# A nanobody meets a HigB toxin

Let's begin with a tyrosine. It lies on a strand of our target, a type II toxin-antitoxin HigB family toxin from Pseudomonadota, with a lysine on one side and an arginine on the other. The site thus offers an aromatic surface bordered by positive charge.

Here is the target: MTHIISYGSISAFIKKHPGSKTSLNTWYQLTSKNNFPNYNALKEIFPSADVVKNDKGVSLTVFNIHGNKYRLIAAIHYNRNKLYIREILTHDEYDKGKWKSN

And here is the starting nanobody: QVKLQQSGGGLVQPGGSLRLSCAASESISSIFAAGWYRQAPGNQRELVATIFSDGYTIYADSVKGRFTISRDNAKNTVYLQMNNLEPGDTAVYYCNLPLERSRGDVDEYWGQGTQVTVSS

Modelled complex:
Amino acid sequence: MTHIISYGSISAFIKKHPGSKTSLNTWYQLTSKNNFPNYNALKEIFPSADVVKNDKGVSLTVFNIHGNKYRLIAAIHYNRNKLYIREILTHDEYDKGKWKSN
Amino acid sequence: QVKLQQSGGGLVQPGGSLRLSCAASESISSIFAAGWYRQAPGNQRELVATIFSDGYTIYADSVKGRFTISRDNAKNTVYLQMNNLEPGDTAVYYCNLPLERSRGDVDEYWGQGTQVTVSS
Repeated sequence: MTHIISYGSISAFIKKHPGSKTSLNTWYQLTSKNNFPNYNALKEIFPSADVVKNDKGVSLTVFNIHGNKYRLIAAIHYNRNKLYIREILTHDEYDKGKWKSN
Repeated sequence: QVKLQQSGGGLVQPGGSLRLSCAASESISSIFAAGWYRQAPGNQRELVATIFSDGYTIYADSVKGRFTISRDNAKNTVYLQMNNLEPGDTAVYYCNLPLERSRGDVDEYWGQGTQVTVSS
């Protein structure tokens, strides 16, 4: 099982974007009940997940939530079975790219 | 064997400040993330703040704007600056460092705990 470290960000995003609730809860349940020893194992459950680099060269994993409406950006520590949610964004916020310089 | 030594807690009045320290016996420059957690009596341990290798920080909503996590790689130390303390911040605070070890052994290291008491 993957330990998801969310900082309350899922509930905060749902409050601001109620239409994300079912998709974020589904993502949470799928993620928490699976083990991901590496990115390839992650892609078997989440085929549309992608690895991107931020401006400091750190690899982050981006999940599509509710089709392409929302993006969840995570730092995944595969050796510790931990997933840290860093940001949950709308499509437009993601495309603006401000998350890359954070 | 990695050892984490915490310091800096104590008794403080509401509105006061404390800085917690967590010194590691090994280099922390390449750690994935470092965190501070707290546990009040009768409650589950809750995450307070995390700092990543790229300097990105995340805070629990209850401490945002009052607490600052930082690290000094030269001293192998992670800090939590706590300002504008409230009675609800009373807890034992623990640092957590998920350090990489030899292949196949995935251990987390926790500090011994530091009591913070905020009372009028």

Numbering runs sequentially along each chain, without an antibody scheme. Every structure, and every gain, loss or tie, is an estimate from computation rather than a measurement.

Our tyrosine is the target's Y84, flanked by K82 and R86. We compare each mutant with the parent, the best design so far.

## 1. F32Y + P98E

Predicted binding is improved. In CDR1, tyrosine keeps the phenylalanine's contact with the target's A75 and H77, trades I76 and Y84 for V58, and hydrogen bonds to the S59 backbone. In CDR3, proline rested against the target's R80, whereas glutamate hydrogen bonds to H77 and Y84 and forms a salt bridge with K82. Either change could be responsible, and we carry both forward.

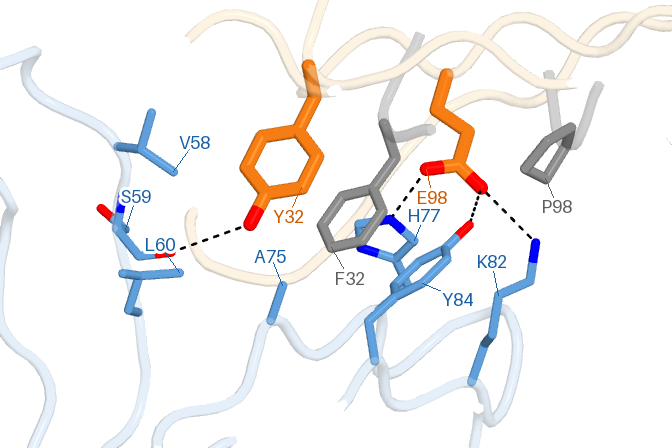
F32Y + P98E near the target's S59, H77, K82 and Y84, with old side chains gray, new ones orange and target residues blue. The close-ups each come from a single predicted structure, whose polar contacts are dashed; the description keeps to bonds found in a majority of the models.

## 2. F52A + G104T

This mutant is a much poorer predicted binder. The CDR2 phenylalanine covered the target's A75, Y84 and R86, but alanine only grazes R86. In CDR3, threonine swaps glycine's backbone hydrogen bond with the target's Y78 for one with N79. Losing the ring looks costly, though we cannot separate the changes.

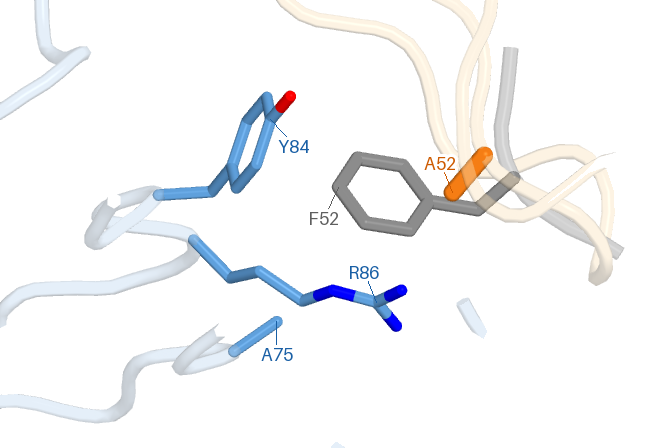
F52A beside the target's A75, Y84 and R86.

## 3. Y56E + I58Y

The calculation strongly disfavors this CDR2 pair. In the parent, the binder's Y56 lies against the target's R86 and N102 and hydrogen bonds to the R86 backbone, while the binder's I58 touches Y84. The mutant cannot be placed reliably, so we have no new contacts to explain the loss.

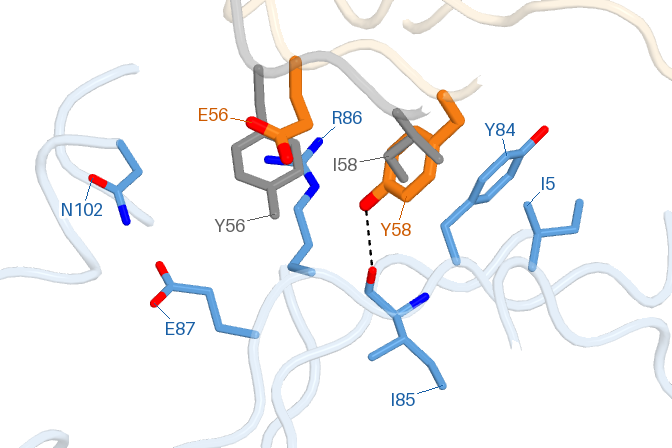
Y56E + I58Y near the target's Y84, R86 and N102.

## 4. F52N

On its own, this change is predicted to diminish binding sharply. No dependable binding arrangement emerges. A small polar amide probably cannot replace the broad nonpolar face that phenylalanine presents to the target's A75, Y84 and R86.

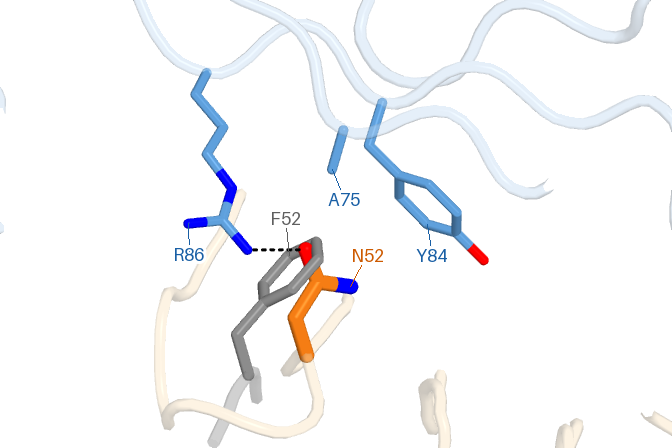
F52N beside the target's A75, Y84 and R86.

## 5. S53D

Predicted binding is greatly reduced. This CDR2 serine only brushes the target's V58, and aspartate finds no lasting partner. Farther away, CDR3 loses hydrogen bonds to the target's Y78 and N79. Perhaps the added charge shifts the loops, but the local contacts don't explain so large a drop.

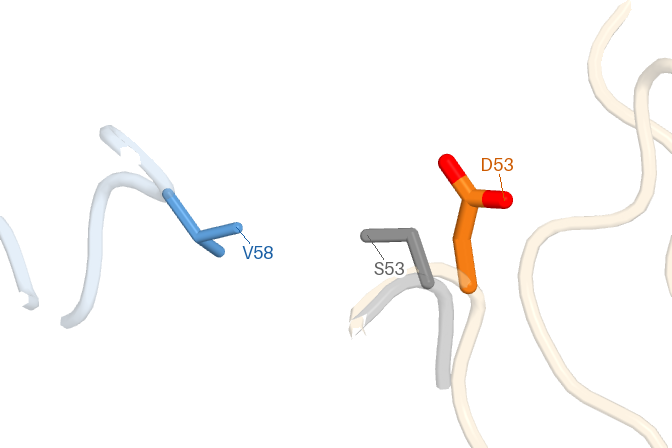
S53D near the target's V58.

## 6. D54E

The mutant is inferior by the score. Glutamate preserves this CDR2 position's salt bridge with the target's R86 and its contacts with K56 and V58, but loses the hydrogen bond to N54. CDR3's bonds to the target's Y78 and N79 also go, while the binder's Y56 gains one to E87. With charge conserved, I would infer that length matters here.

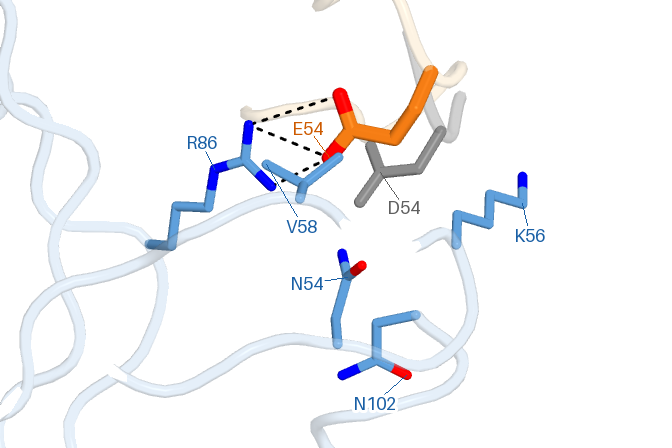
D54E among the target's N54, K56, V58 and R86.

## 7. A34M

Here we get a better predicted binder. Neither alanine nor methionine at this CDR1 position makes steady contact with the target. Elsewhere, the binder's D54 gains contact with the target's N102, and its Y56 with E87. Methionine may settle the loops from within the nanobody, though that is conjecture. A34M joins the parent.

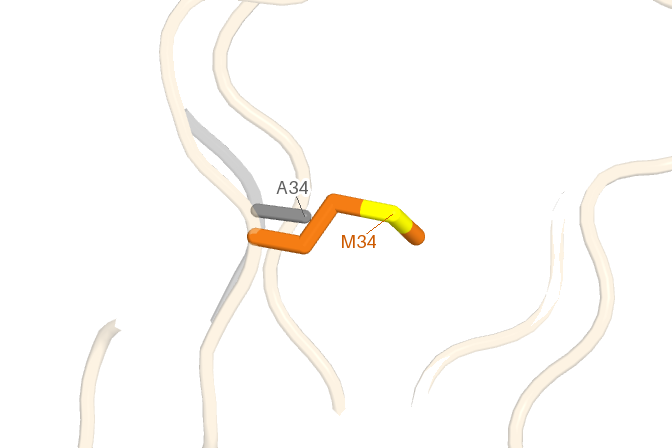
A34M, with no target residue close enough to draw.

## 8. Y32T + F52Y

This combination is heavily disfavored by the calculation. The model finds no convincing way to dock it. Threonine removes the ring that lay against the target's V58, A75 and H77, and tyrosine adds a hydroxyl to the ring facing Y84. Either could be the difficulty.

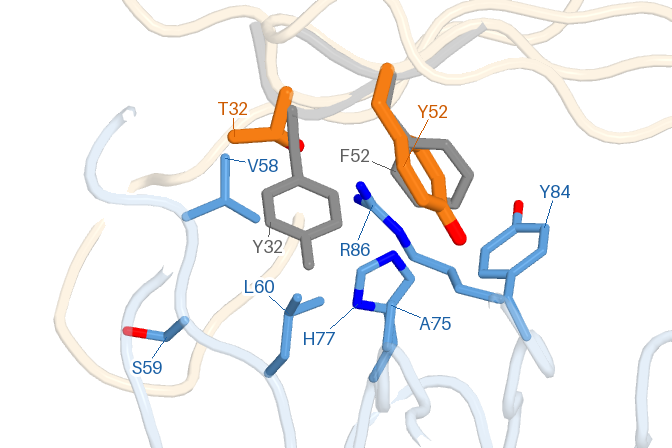
Y32T + F52Y laid onto the parent's pose, near the target's V58, A75, H77 and Y84.

## 9. D54S + G55T

Predicted binding falls steeply. Serine cannot supply aspartate's salt bridge to the target's R86, and threonine puts a branched side chain where a flexible CDR2 glycine skimmed the target's N102. Both are plausible causes, but the mutant's placement is too uncertain to say more.

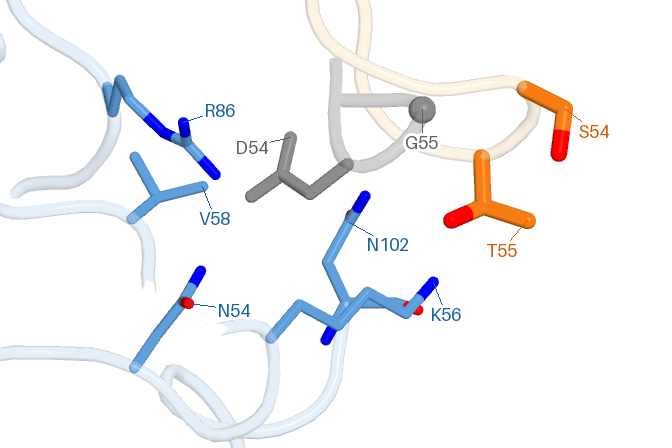
D54S + G55T laid onto the parent's pose, near the target's N54, R86 and N102.

## 10. F52D + R103G

By the score, this mutant is far inferior. It too lacks a trustworthy pose. The CDR3 arginine made only glancing contact with the target's Y78, so suspicion falls on replacing the F52 ring with a charge, although glycine could also loosen CDR3.

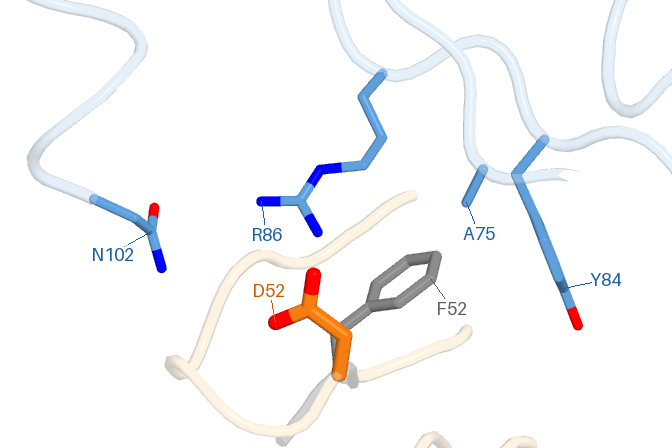
F52D laid onto the parent's pose, near the target's A75, Y84 and R86.

## 11. Y32H

Histidine is predicted to diminish binding greatly. It touches and hydrogen bonds to the target's H77, but gives up tyrosine's contacts with V58, A75 and the S59 backbone. The binder's E98 also stops packing against Y84. A new hydrogen bond apparently cannot make up for the poorer overall fit.

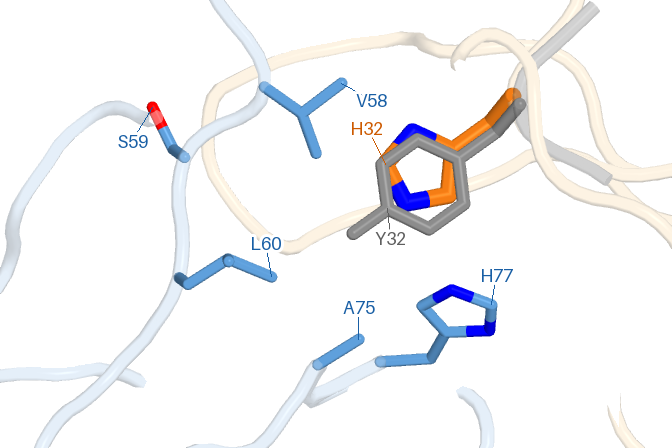
Y32H near the target's V58, S59, A75 and H77.

## 12. Y32K + D105S

Predicted binding is reduced. Of tyrosine's partners on the target, lysine retains only H77. In CDR3, serine still touches the target's N79 but loses aspartate's hydrogen bond to its backbone. The contacts don't tell us why this costs less than histidine did.

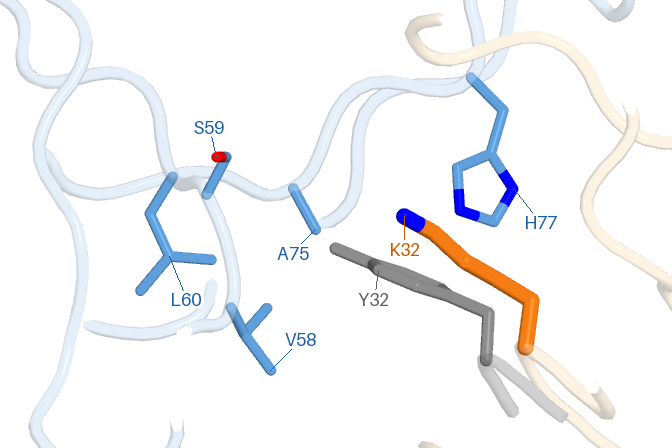
Y32K near the target's V58, S59, A75 and H77.

## 13. I58S + D105E

We have a far poorer predicted binder. Isoleucine lay against the target's Y84 and R86, whereas serine scarcely reaches I5 and Y84. Glutamate stays against the target's N79 without the hydrogen bond, and the binder's Y32 slips off S59 and A75. Lost nonpolar bulk may contribute, but neither change is isolated.

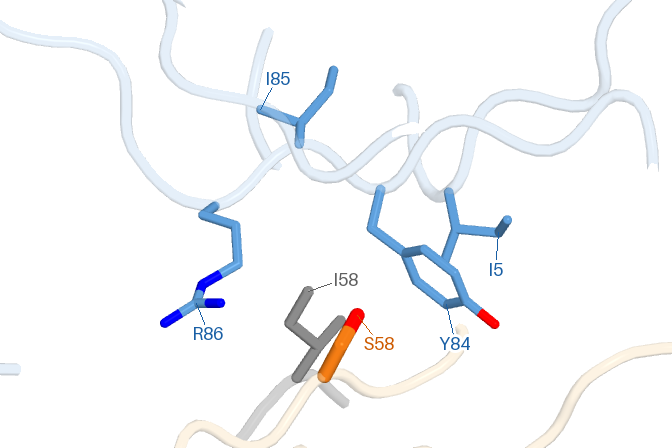
I58S near the target's I5, Y84 and R86.

## 14. F52D + D105T

The calculation disfavors this pair by a wide margin. Aspartate at 52 forms a salt bridge with the target's R86, yet abandons A75 and Y84. Threonine hardly meets the target's N79, and the binder's Y32 loses V58, S59 and A75. An attractive charge pair does not rescue this mutant.

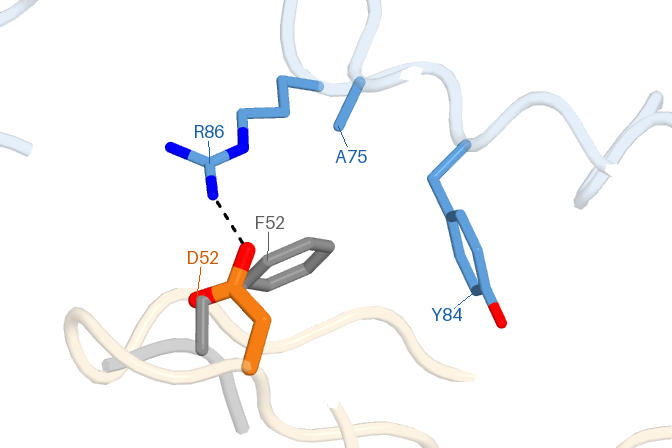
F52D beside the target's A75, Y84 and R86.

## 15. G55A + D105R

Predicted binding is essentially unchanged. Alanine skims the target's N102 as glycine did. Arginine still touches the target's N79 but hydrogen bonds to the P37 backbone instead, while the binder's R103 gains V51 and S59. Position 105 therefore seems not to require a negative charge. We keep the parent.

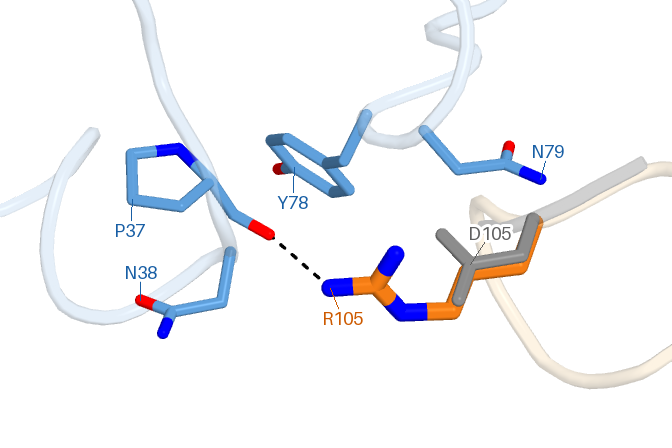
D105R near the target's P37, Y78 and N79.

## 16. Y56F + G104F

Together, these are predicted to boost binding. Phenylalanine at 56 loses the hydrogen bond to the target's R86 backbone but stays against R86, E87 and N102. At 104, the backbone bond with the target's Y78 survives, and the new ring meets Y39, V51 and Y78, a nonpolar patch that glycine left uncovered. Although the binder's Y32 loses S59 and A75, this mutant becomes the parent.

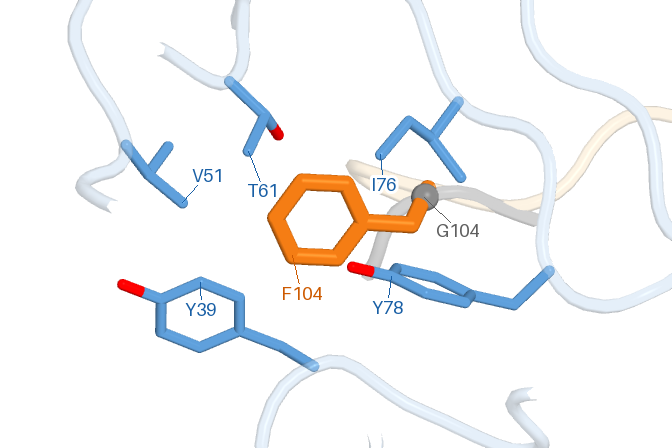
G104F among the target's Y39, V51 and Y78.

## 17. F56Y

The score is about level with the parent's. Restoring the hydroxyl restores the hydrogen bond to the target's R86 backbone, while contact with E87 fades and the binder's F52 leaves R86. Since either ring serves here, G104F is the likely source of the previous gain. F56 stays.

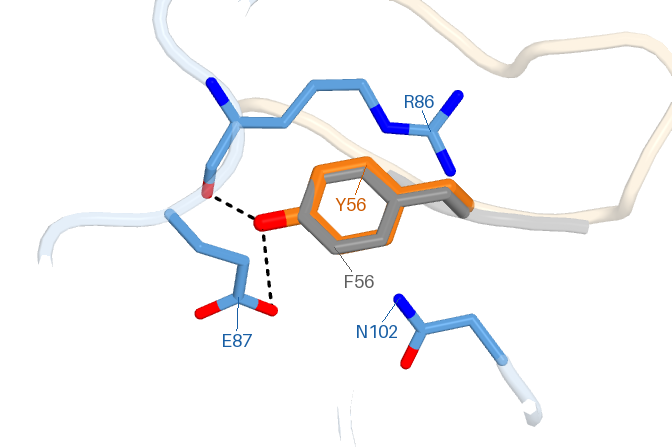
F56Y beside the target's R86, E87 and N102.

## 18. Y32W + F52D

Predicted binding is sharply reduced. Tryptophan lies against the target's H77, as the parent's tyrosine does. Aspartate again pairs with the target's R86 while leaving A75 and Y84 bare. That fits the other losses at 52, though tryptophan may share the cost.

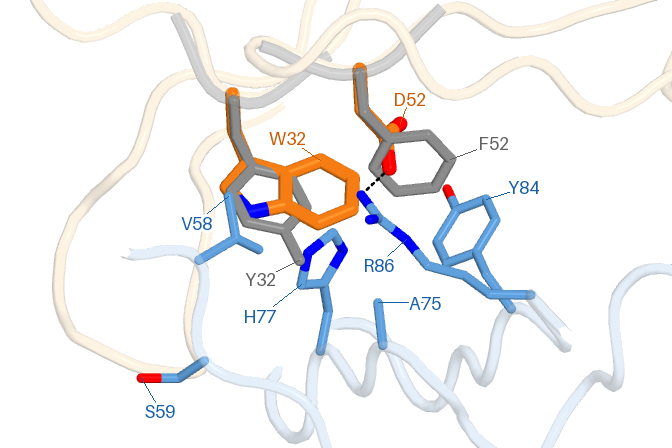
Y32W + F52D near the target's H77, A75, Y84 and R86.

## What this target wants

The best design is mutant 16, carrying F32Y, A34M, Y56F, P98E and G104F. It is a far better predicted binder than the start, with a confidently modelled interface.

Its sequence is: QVKLQQSGGGLVQPGGSLRLSCAASESISSIYAMGWYRQAPGNQRELVATIFSDGFTIYADSVKGRFTISRDNAKNTVYLQMNNLEPGDTAVYYCNLELERSRFDVDEYWGQGTQVTVSS

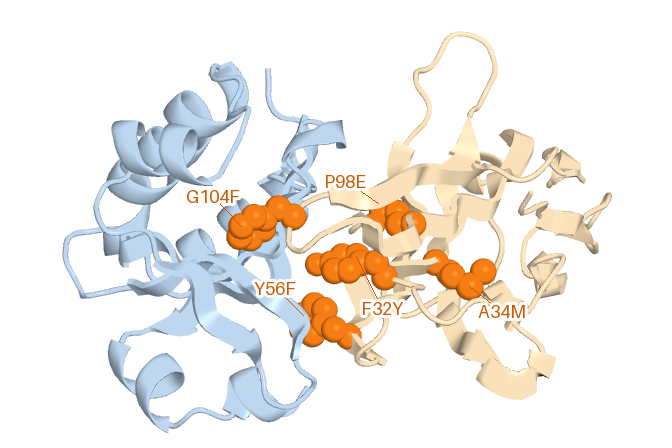
The final complex, with the target pale blue, the binder pale orange and side chains that differ from the start as orange spheres.

So what do the predictions favor? First, nonpolar cover: the binder's F52 over the target's A75, Y84 and R86, with I58 alongside, and F104 against Y39, V51 and Y78. They favor keeping tyrosine at binder position 32, against the target's H77, and accept phenylalanine or tyrosine at 56. Methionine at 34 helps without direct contact.

Second, they favor well-placed acids: the binder's short D54 between the target's N54 and R86, and E98 reaching H77, K82 and Y84, although E98 is never tested alone.

Finally, they argue against replacing F52, shrinking Y32 to histidine, lengthening D54 or putting aspartate at 53. In these models, a new salt bridge or hydrogen bond does not pay for an aromatic ring's lost fit.